# Fitting a nanobody to the strand edge of a LysM domain

An exposed β-strand poses a double chemical problem. Its backbone needs hydrogen-bond partners to replace any water a binder displaces, while its mixture of greasy and polar side chains needs compatible neighbours. The site here, on a LysM domain-containing protein from Bacillaceae, combines such a strand with a nearby loop bearing glutamine and histidine.

Target sequence: MVVIVVEQSKHVLRAYKIKRGDTVCSIAREFNISIISILKVNQHKNPKQLTIGDTLAVPMEELA

Starting nanobody: QLQLVESGGGLVQAGGSMRLSCAASGTNKINSMGWHRQAPGKQRELVARIDDKGTYYDDSVKGRFTISRDNTKNTVYLQMNSLKVEDTAVYYCAAIVWDDDDPDILRLYWGQGTQVTVSS

The two are predicted to dock like this:
């Protein structure tokens, strides 16, 4: 019997509330994580125009 | 525990249409859902995503693909029209969900993927 398994996530992310003055770079530095890892989970957002009060998903550890 | 159940996919002639579905079960706290695709030898790329603020489409699919959701079923759909051979890929459902207990935590889930093959 073939079991079709929907992949269960191992990725835990911070629900970071964007504040005035934040950039992806400053957030990456705060949490000691690469800009690329943040971008990979927020591809639908404009990284140059973060919306204050919106939630940015920030990985807890580097994504491969 | 969240489960993503994908359906759809298969073989279609160029110019044809196909609809993918992805149902999230086990939670009602969806932050966003979407579709990514991966062609052989290429990196997985975002195709379309939907959240409470709107929709996003990759430029290569704008006007041809439509993402929609049914919040009562926690299900996202990808309607693919005017399919091209270059749309051939494995399509993955992705969901970002709020943690049930900790409002500072999100979780990323991926589906198993479904093959879409567009023949000329």
């Amino acid at each position: 019997m073939v079991v079709i398994v929907v992949e269960q996530s191992k990725h835990v992310l911070r629900a970071y509330k964007i504040k005035r003055g934040d950039t992806v770079c400053s957030i990456a530095r705060e949490f000691n994580i690469s800009i690329i890892s943040i971008l990979k989970v927020n591809q639908h957002k404009n990284p140059k125009q973060l919306t204050i009060g919106d939630t940015l998903a920030v990985p807890m550890e580097e994504l491969a | 525990q969240l489960q993503l159940v994908e359906s759809g996919g298969g073989l279609v002639q160029a110019g044809g249409s196909m609809r993918l579905s992805c149902a999230a079960s086990g939670t009602n706290k969806i932050n966003s859902m979407g579709w990514h695709r991966q062609a052989p030898g290429k990196q997985r790329e975002l195709v379309a995503r939907i959240d409470d603020k709107g929709t996003y489409y990759d430029d290569s699919v704008k006007g041809r693909f439509t993402i929609s959701r049914d919040n009562t079923k926690n299900t996202v759909y990808l309607q693919m029209n005017s399919l091209k051979v270059e749309d051939t890929a494995v399509y993955y459902c992705a969901a970002i969900v709020w943690d049930d207990d900790d409002p500072d935590i999100l979780r990323l889930y991926w589906g198993q993927g479904t093959q879409v093959t567009v023949s000329s």

Numbering runs sequentially along each chain and follows no antibody scheme. Every structure and every effect on binding described here comes from computation rather than experiment.

At the start, the binder's CDR3 residues Asp104, Leu106 and Leu108 pair backbone to backbone with target Ala15, Leu13 and His11. Binder Leu46, Arg49 and Tyr56 meet the loop at target Gln43 and His44. Each mutant is made from, and compared with, the best design so far, called the incumbent.

## 1. Lys53 and Asp104

Changing lysine 53 to glycine and aspartate 104 to leucine is predicted to be damaging. In CDR2, Lys53 rests against target Asp54, a contact that glycine loses, while Leu104 keeps the backbone hydrogen bond to target Ala15. Removing a positive charge beside a carboxylate is a plausible cost, although the substitutions are not tested separately.

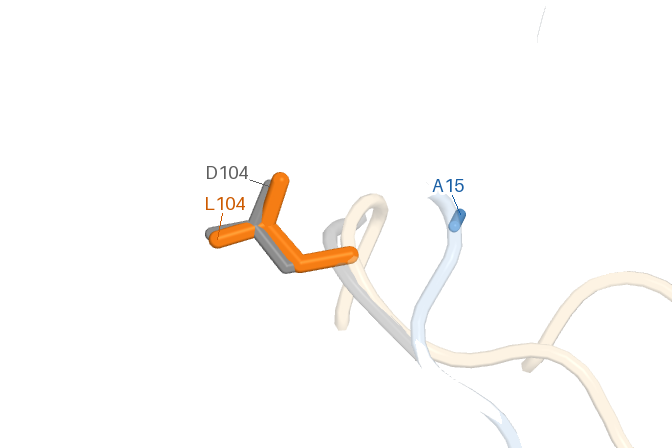
Aspartate 104 to leucine beside target Ala15, with the old side chain gray, the new one orange and the target blue. Only one of the repeated predictions is pictured each time, with dashes for its possible hydrogen bonds; the text goes by what most predictions agree on, which may be fewer bonds.

## 2. Arg107

Arginine 107 to tyrosine is predicted to be advantageous, and this mutant becomes the incumbent. The CDR3 arginine only grazes the target strand, whereas tyrosine lies against target Lys10 and Val12. A neutral ring probably suits the valine and the lysine's hydrocarbon stem. Nearby, binder Leu4 and Trp110 gain backbone hydrogen bonds to target Gln8 and Ser9, though some packing is lost, including binder Ile105 against target Val12.

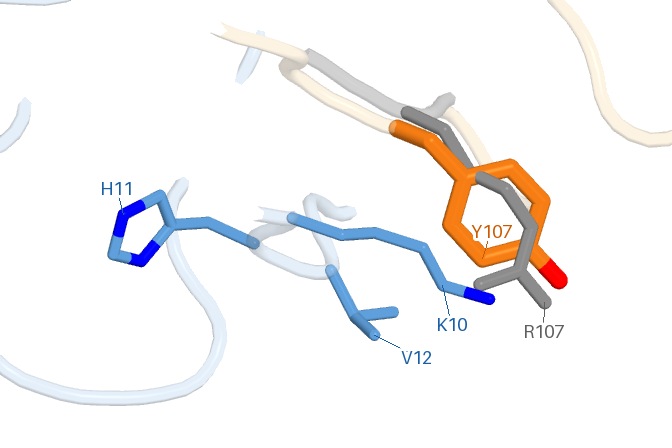
Arginine 107 to tyrosine, with target Lys10, His11 and Val12.

## 3. Tyr56 and Tyr107

Tyrosine 56 to phenylalanine with tyrosine 107 to phenylalanine is predicted to be tolerated, with no real change. The rings still cover target His44 and target Lys10 and Val12, respectively, which suggests that neither hydroxyl contributes much here. The incumbent keeps both tyrosines.

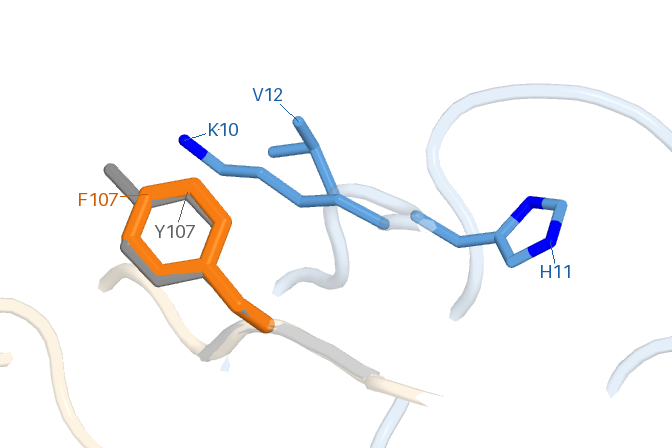
Tyrosine 107 to phenylalanine, with target Lys10, His11 and Val12.

## 4. Arg49 and Pro103

This mutant takes arginine 49 to threonine and proline 103 to phenylalanine, and the predicted effect is damaging. Arg49 reaches from CDR2 to lie against target His44, which the shorter threonine hardly meets. Position 103 only brushes target Ala15 either way. Lost histidine packing may be responsible, but so may the loss of proline's restraint on CDR3.

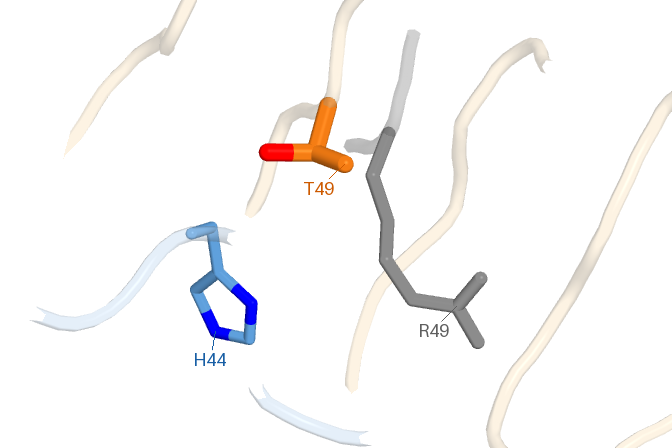
Arginine 49 to threonine, with target His44.

## 5. Leu106

Leucine 106 to aspartate is predicted to be severely damaging. Leu106 sits in the middle of the paired strand, its side chain nestled among target Leu13, Ala15 and Ala57. With aspartate, no reliable binding arrangement emerges. Burying a carboxylate on that nonpolar patch would probably be costly.

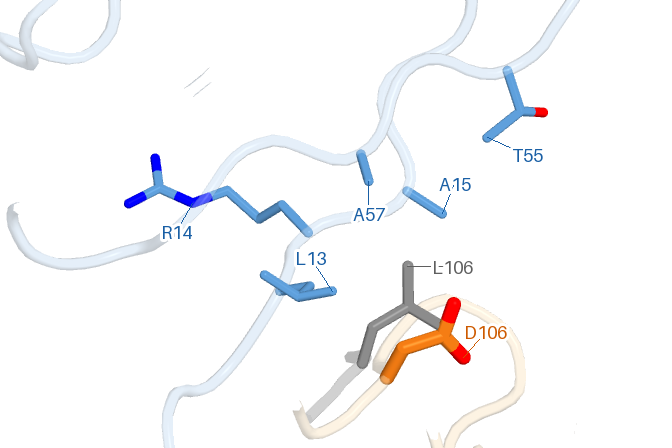
Leucine 106 to aspartate, with target Leu13, Arg14, Ala15, Thr55 and Ala57.

## 6. Leu106

Changing leucine 106 to alanine is also predicted to be very damaging. The binder again cannot be placed with confidence. Since alanine is uncharged and could form the same backbone bond, the patch appears to need leucine's nonpolar bulk.

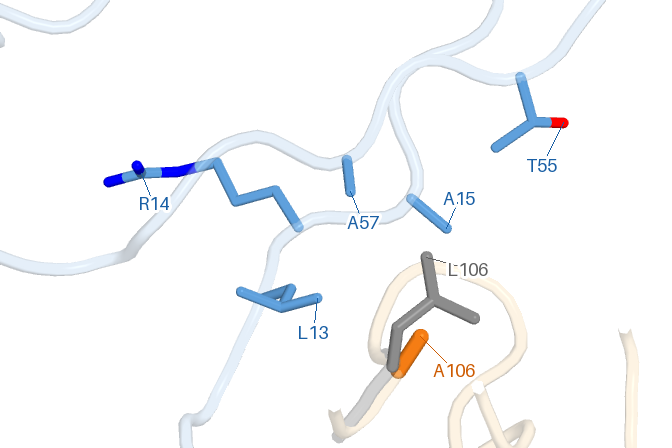
Leucine 106 to alanine, with target Leu13, Arg14, Ala15, Thr55 and Ala57.

## 7. Asn31 and Asp104

Together, asparagine 31 to phenylalanine and aspartate 104 to leucine are predicted to be advantageous, and both enter the incumbent. Asn31 in CDR1 has no lasting contact, but phenylalanine reaches target Thr55, whose methyl group can suit a ring. Leu104 preserves the backbone bond to target Ala15. The new packing is a tempting explanation, but Leu104 has now appeared in both a losing and a winning pair, and its own contribution is unknown.

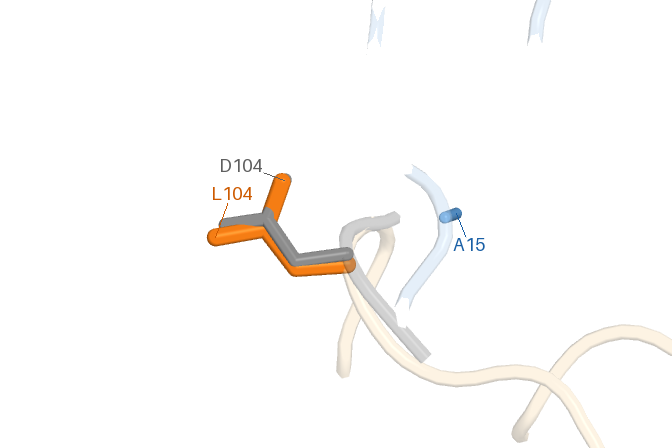
Aspartate 104 to leucine, with target Ala15.

## 8. Leu106 and Leu108

For leucine 106 to glutamate with leucine 108 to asparagine, the prediction is strongly damaging. In the incumbent, both leucines flank target Leu13, and Leu108 also leans on target His11. The mutant yields no trustworthy complex. Polar groups probably suit this surface poorly, though the sensitivity of position 106 could explain the whole result.

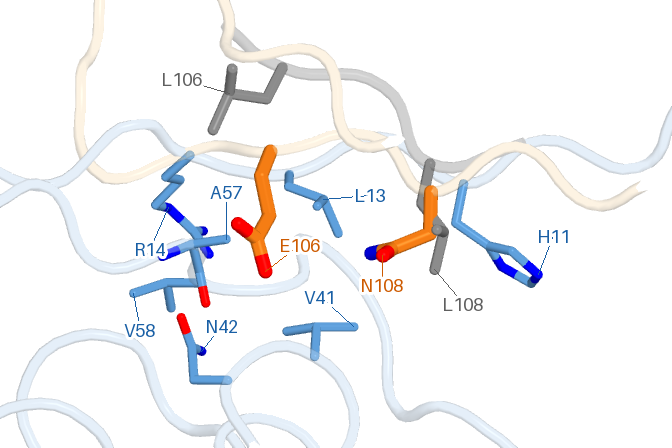
Leucine 106 to glutamate and leucine 108 to asparagine, laid onto the earlier design's pose, with target His11, Leu13, Arg14, Val41, Asn42, Ala57 and Val58.

## 9. Tyr107

Returning tyrosine 107 to arginine is predicted to be tolerated, leaving things essentially level. Ring packing on target Lys10 and Val12 gives way to glancing contacts. Among other shifts, binder Ile105 takes up target Val12, and binder Ile96 moves from target Leu13 to Val41. Such rearrangement may compensate, so tyrosine's earlier advantage seems to depend on the surrounding sequence. The incumbent retains Tyr107.

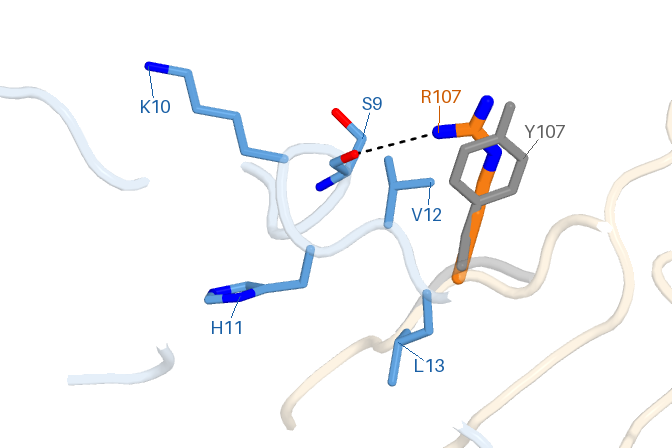
Tyrosine 107 to arginine, with target Ser9, Lys10, His11, Val12 and Leu13.

## 10. Ile96 and Leu108

Isoleucine 96 to tryptophan plus leucine 108 to methionine is predicted to be highly damaging. Met108 keeps leucine's contacts and adds target Val41, but Trp96 only skims target Leu13, where isoleucine sits snugly. Binder Leu106 also loses its packing against target Leu13 and Ala57. The larger pair may distort the nonpolar core, at a cost that a new hydrogen bond from binder Arg49 to target His44 does not repay.

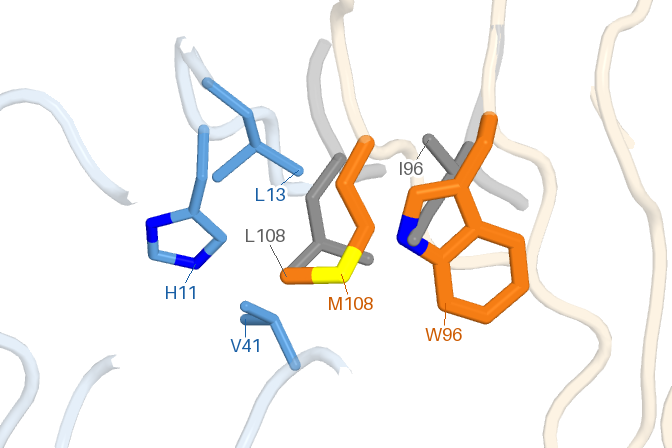
Leucine 108 to methionine and isoleucine 96 to tryptophan, with target His11, Leu13 and Val41.

## 11. Leu106 and Tyr107

Taking leucine 106 to glycine and tyrosine 107 to alanine is predicted to be severely damaging. No dependable placement is found. The substitutions remove the side chains covering target Leu13, Ala15 and Ala57 on one side and target Lys10 and Val12 on the other, and glycine may also loosen the binder's strand.

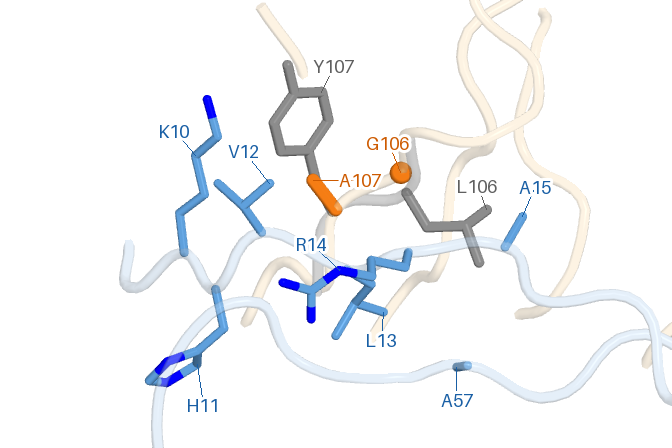
Leucine 106 to glycine and tyrosine 107 to alanine, with target Lys10 through Ala15 and Ala57.

## 12. Ser32 and Asp100

Serine 32 to alanine with aspartate 100 to proline is predicted to be strongly advantageous, and both are carried forward. Neither position, in CDR1 and CDR3 respectively, holds a steady contact before or after. Elsewhere, binder Arg49 gains a hydrogen bond to target His44, while binder Leu106 leaves target Ala57. These contacts do not explain so large a gain. The pair might favor a loop shape suited to binding, but that is conjecture.

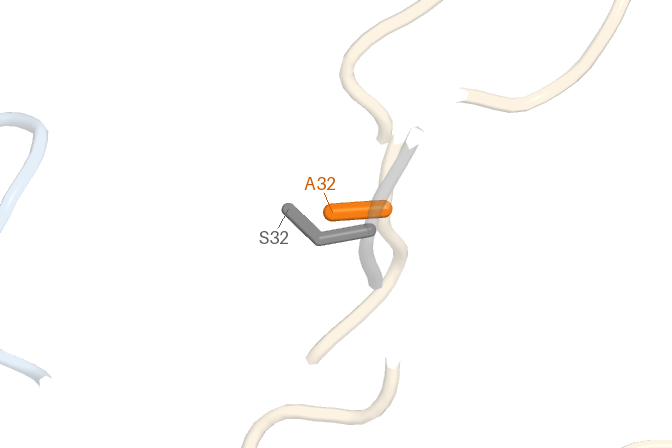
Serine 32 to alanine, with no target residue close enough to draw.

## 13. Leu106

The predicted effect of leucine 106 to lysine is very damaging. Leucine's fit against target Leu13 and Ala15 is replaced by no credible bound arrangement. Lysine has a long hydrocarbon stem, but it is unbranched and ends in a charge. Together with aspartate and alanine, it suggests that this patch needs both bulk and nonpolar character.

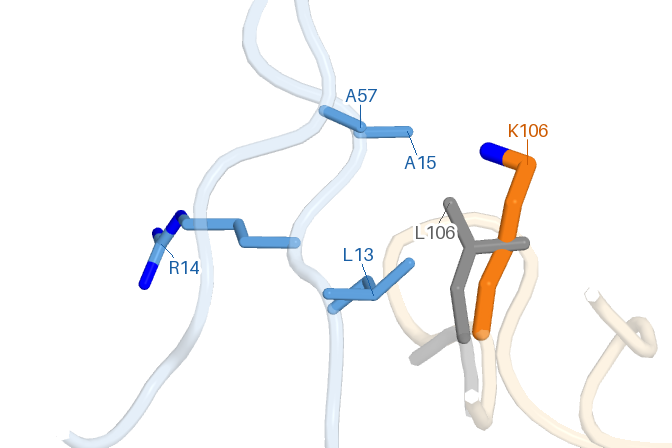
Leucine 106 to lysine, with target Leu13, Arg14, Ala15 and Ala57.

## 14. Tyr56

Tyrosine 56 to arginine is predicted to be heavily damaging. Arginine still meets target His44 and even adds packing on target Gln43 and a hydrogen bond to its backbone. However, binder framework residue Leu46 loses its backbone bond to that glutamine and its contact with the histidine. Since phenylalanine is tolerated in mutant 3, an aromatic ring may seat this loop better.

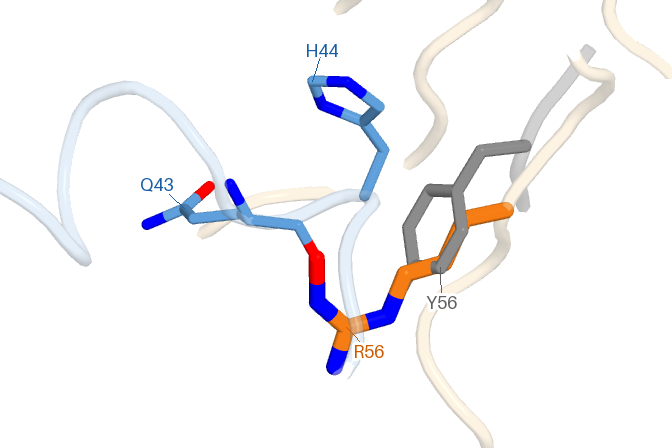
Tyrosine 56 to arginine, with target Gln43 and His44.

## 15. Asp51 and Leu104

Combining aspartate 51 to serine with leucine 104 to asparagine is predicted to be damaging. Asp51 in CDR2 only brushes target His44, whereas serine hydrogen-bonds to target Gln43. Asn104 keeps the backbone bond to target Ala15. Meanwhile, binder Leu46 loses its hold on target Gln43 and His44, so a new polar contact may again come at the framework's expense.

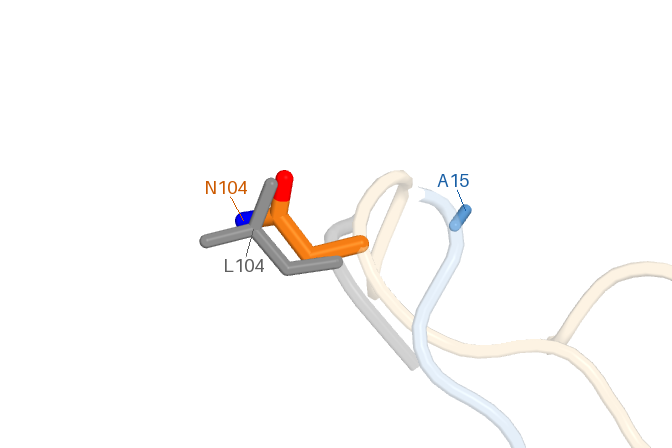
Leucine 104 to asparagine, with target Ala15.

## 16. Phe31 and Leu104

Phenylalanine 31 to isoleucine and leucine 104 to tryptophan are jointly predicted to be very damaging. Ile31 lacks the ring's contact with target Thr55, and binder Ile96 slips off target Leu13, although Trp104 maintains the backbone bond to target Ala15. This fits a useful role for Phe31 without excluding a penalty for tryptophan's bulk.

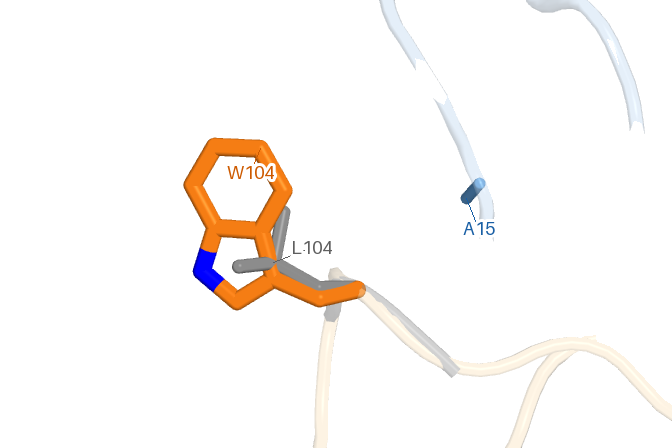
Leucine 104 to tryptophan, with target Ala15.

## 17. Arg49 and Tyr107

With arginine 49 to glutamine and tyrosine 107 to phenylalanine, the prediction is strongly damaging. The contacts do not show why: Gln49 still touches and hydrogen-bonds to target His44, and Phe107 still covers target Lys10 and Val12. Because Phe107 is tolerated in mutant 3, suspicion falls on losing arginine's charge or reach, though the background differs.

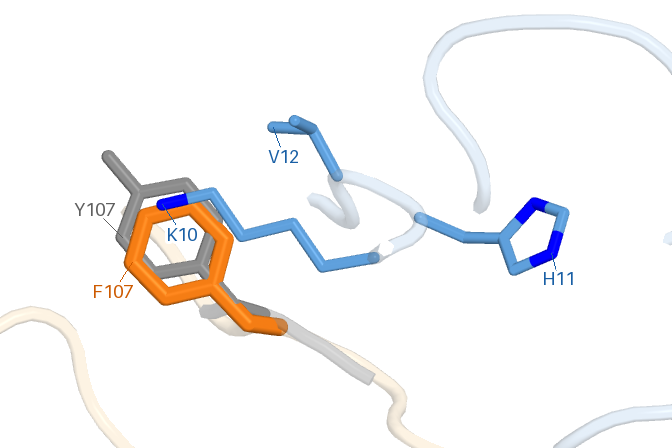
Tyrosine 107 to phenylalanine, with target Lys10, His11 and Val12.

## 18. Tyr107

Changing tyrosine 107 to glycine is predicted to be severely damaging. Packing on target Lys10 and Val12 disappears, leaving a faint touch on target His11, and binder Leu46 loses part of its grip on the target loop. Since arginine can be tolerated here with little packing, glycine's flexibility within the strand may matter as much as the missing ring.

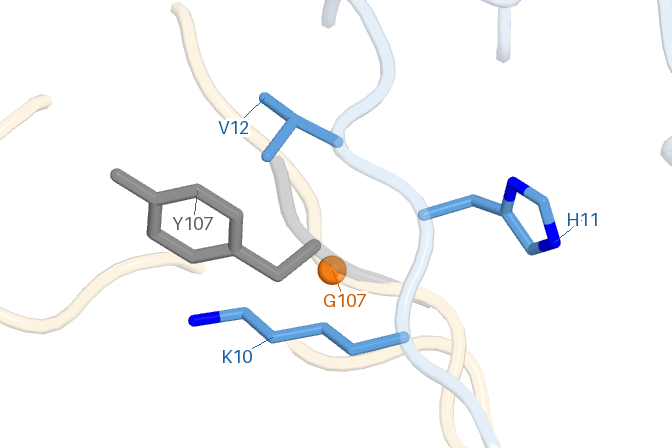
Tyrosine 107 to glycine, with target Lys10, His11 and Val12.

## The resulting design and what the target wants

The best design is mutant 12, which carries Phe31, Ala32, Pro100, Leu104 and Tyr107. It is predicted to bind far better than the starting nanobody, and its interface is modelled with confidence.

Final nanobody: QLQLVESGGGLVQAGGSMRLSCAASGTNKIFAMGWHRQAPGKQRELVARIDDKGTYYDDSVKGRFTISRDNTKNTVYLQMNSLKVEDTAVYYCAAIVWDPDDPLILYLYWGQGTQVTVSS

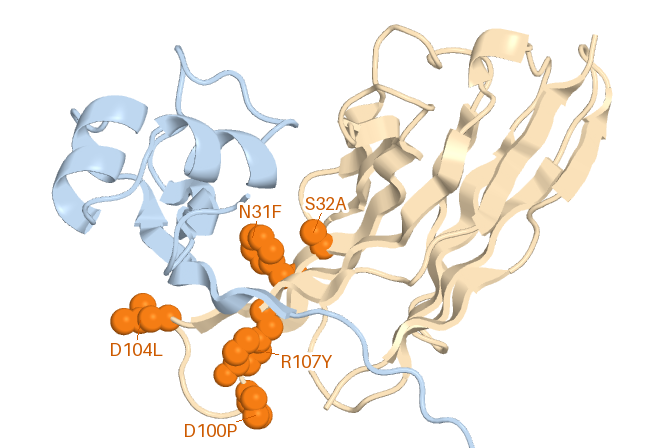
The final complex, with the target pale blue, the binder pale orange and side chains that differ from the start as orange spheres.

The predictions favor a binder strand whose backbone, at positions 104, 106, 108 and 110, pairs with target Ala15, Leu13, His11 and Ser9. Around target Leu13 they favor branched, nonpolar side chains, most clearly binder Leu106, supported by Ile96 and Leu108. Position 107 suits an aromatic ring over target Lys10 and Val12, although arginine matches it in one background.

At the target's Gln43 and His44 loop, the preferred binder has arginine at 49, an aromatic at 56 and undisturbed Leu46 contacts. Binder Phe31 on target Thr55 and a salt bridge from binder Lys53 to target Asp54 extend the interface, while Ala32 and Pro100 are favored as a pair without steady contact.

The predictions argue against charged or small residues at 106, glycine at 107, and enlarging 96 and 108 together. They also discourage chasing an extra hydrogen bond when it displaces existing packing.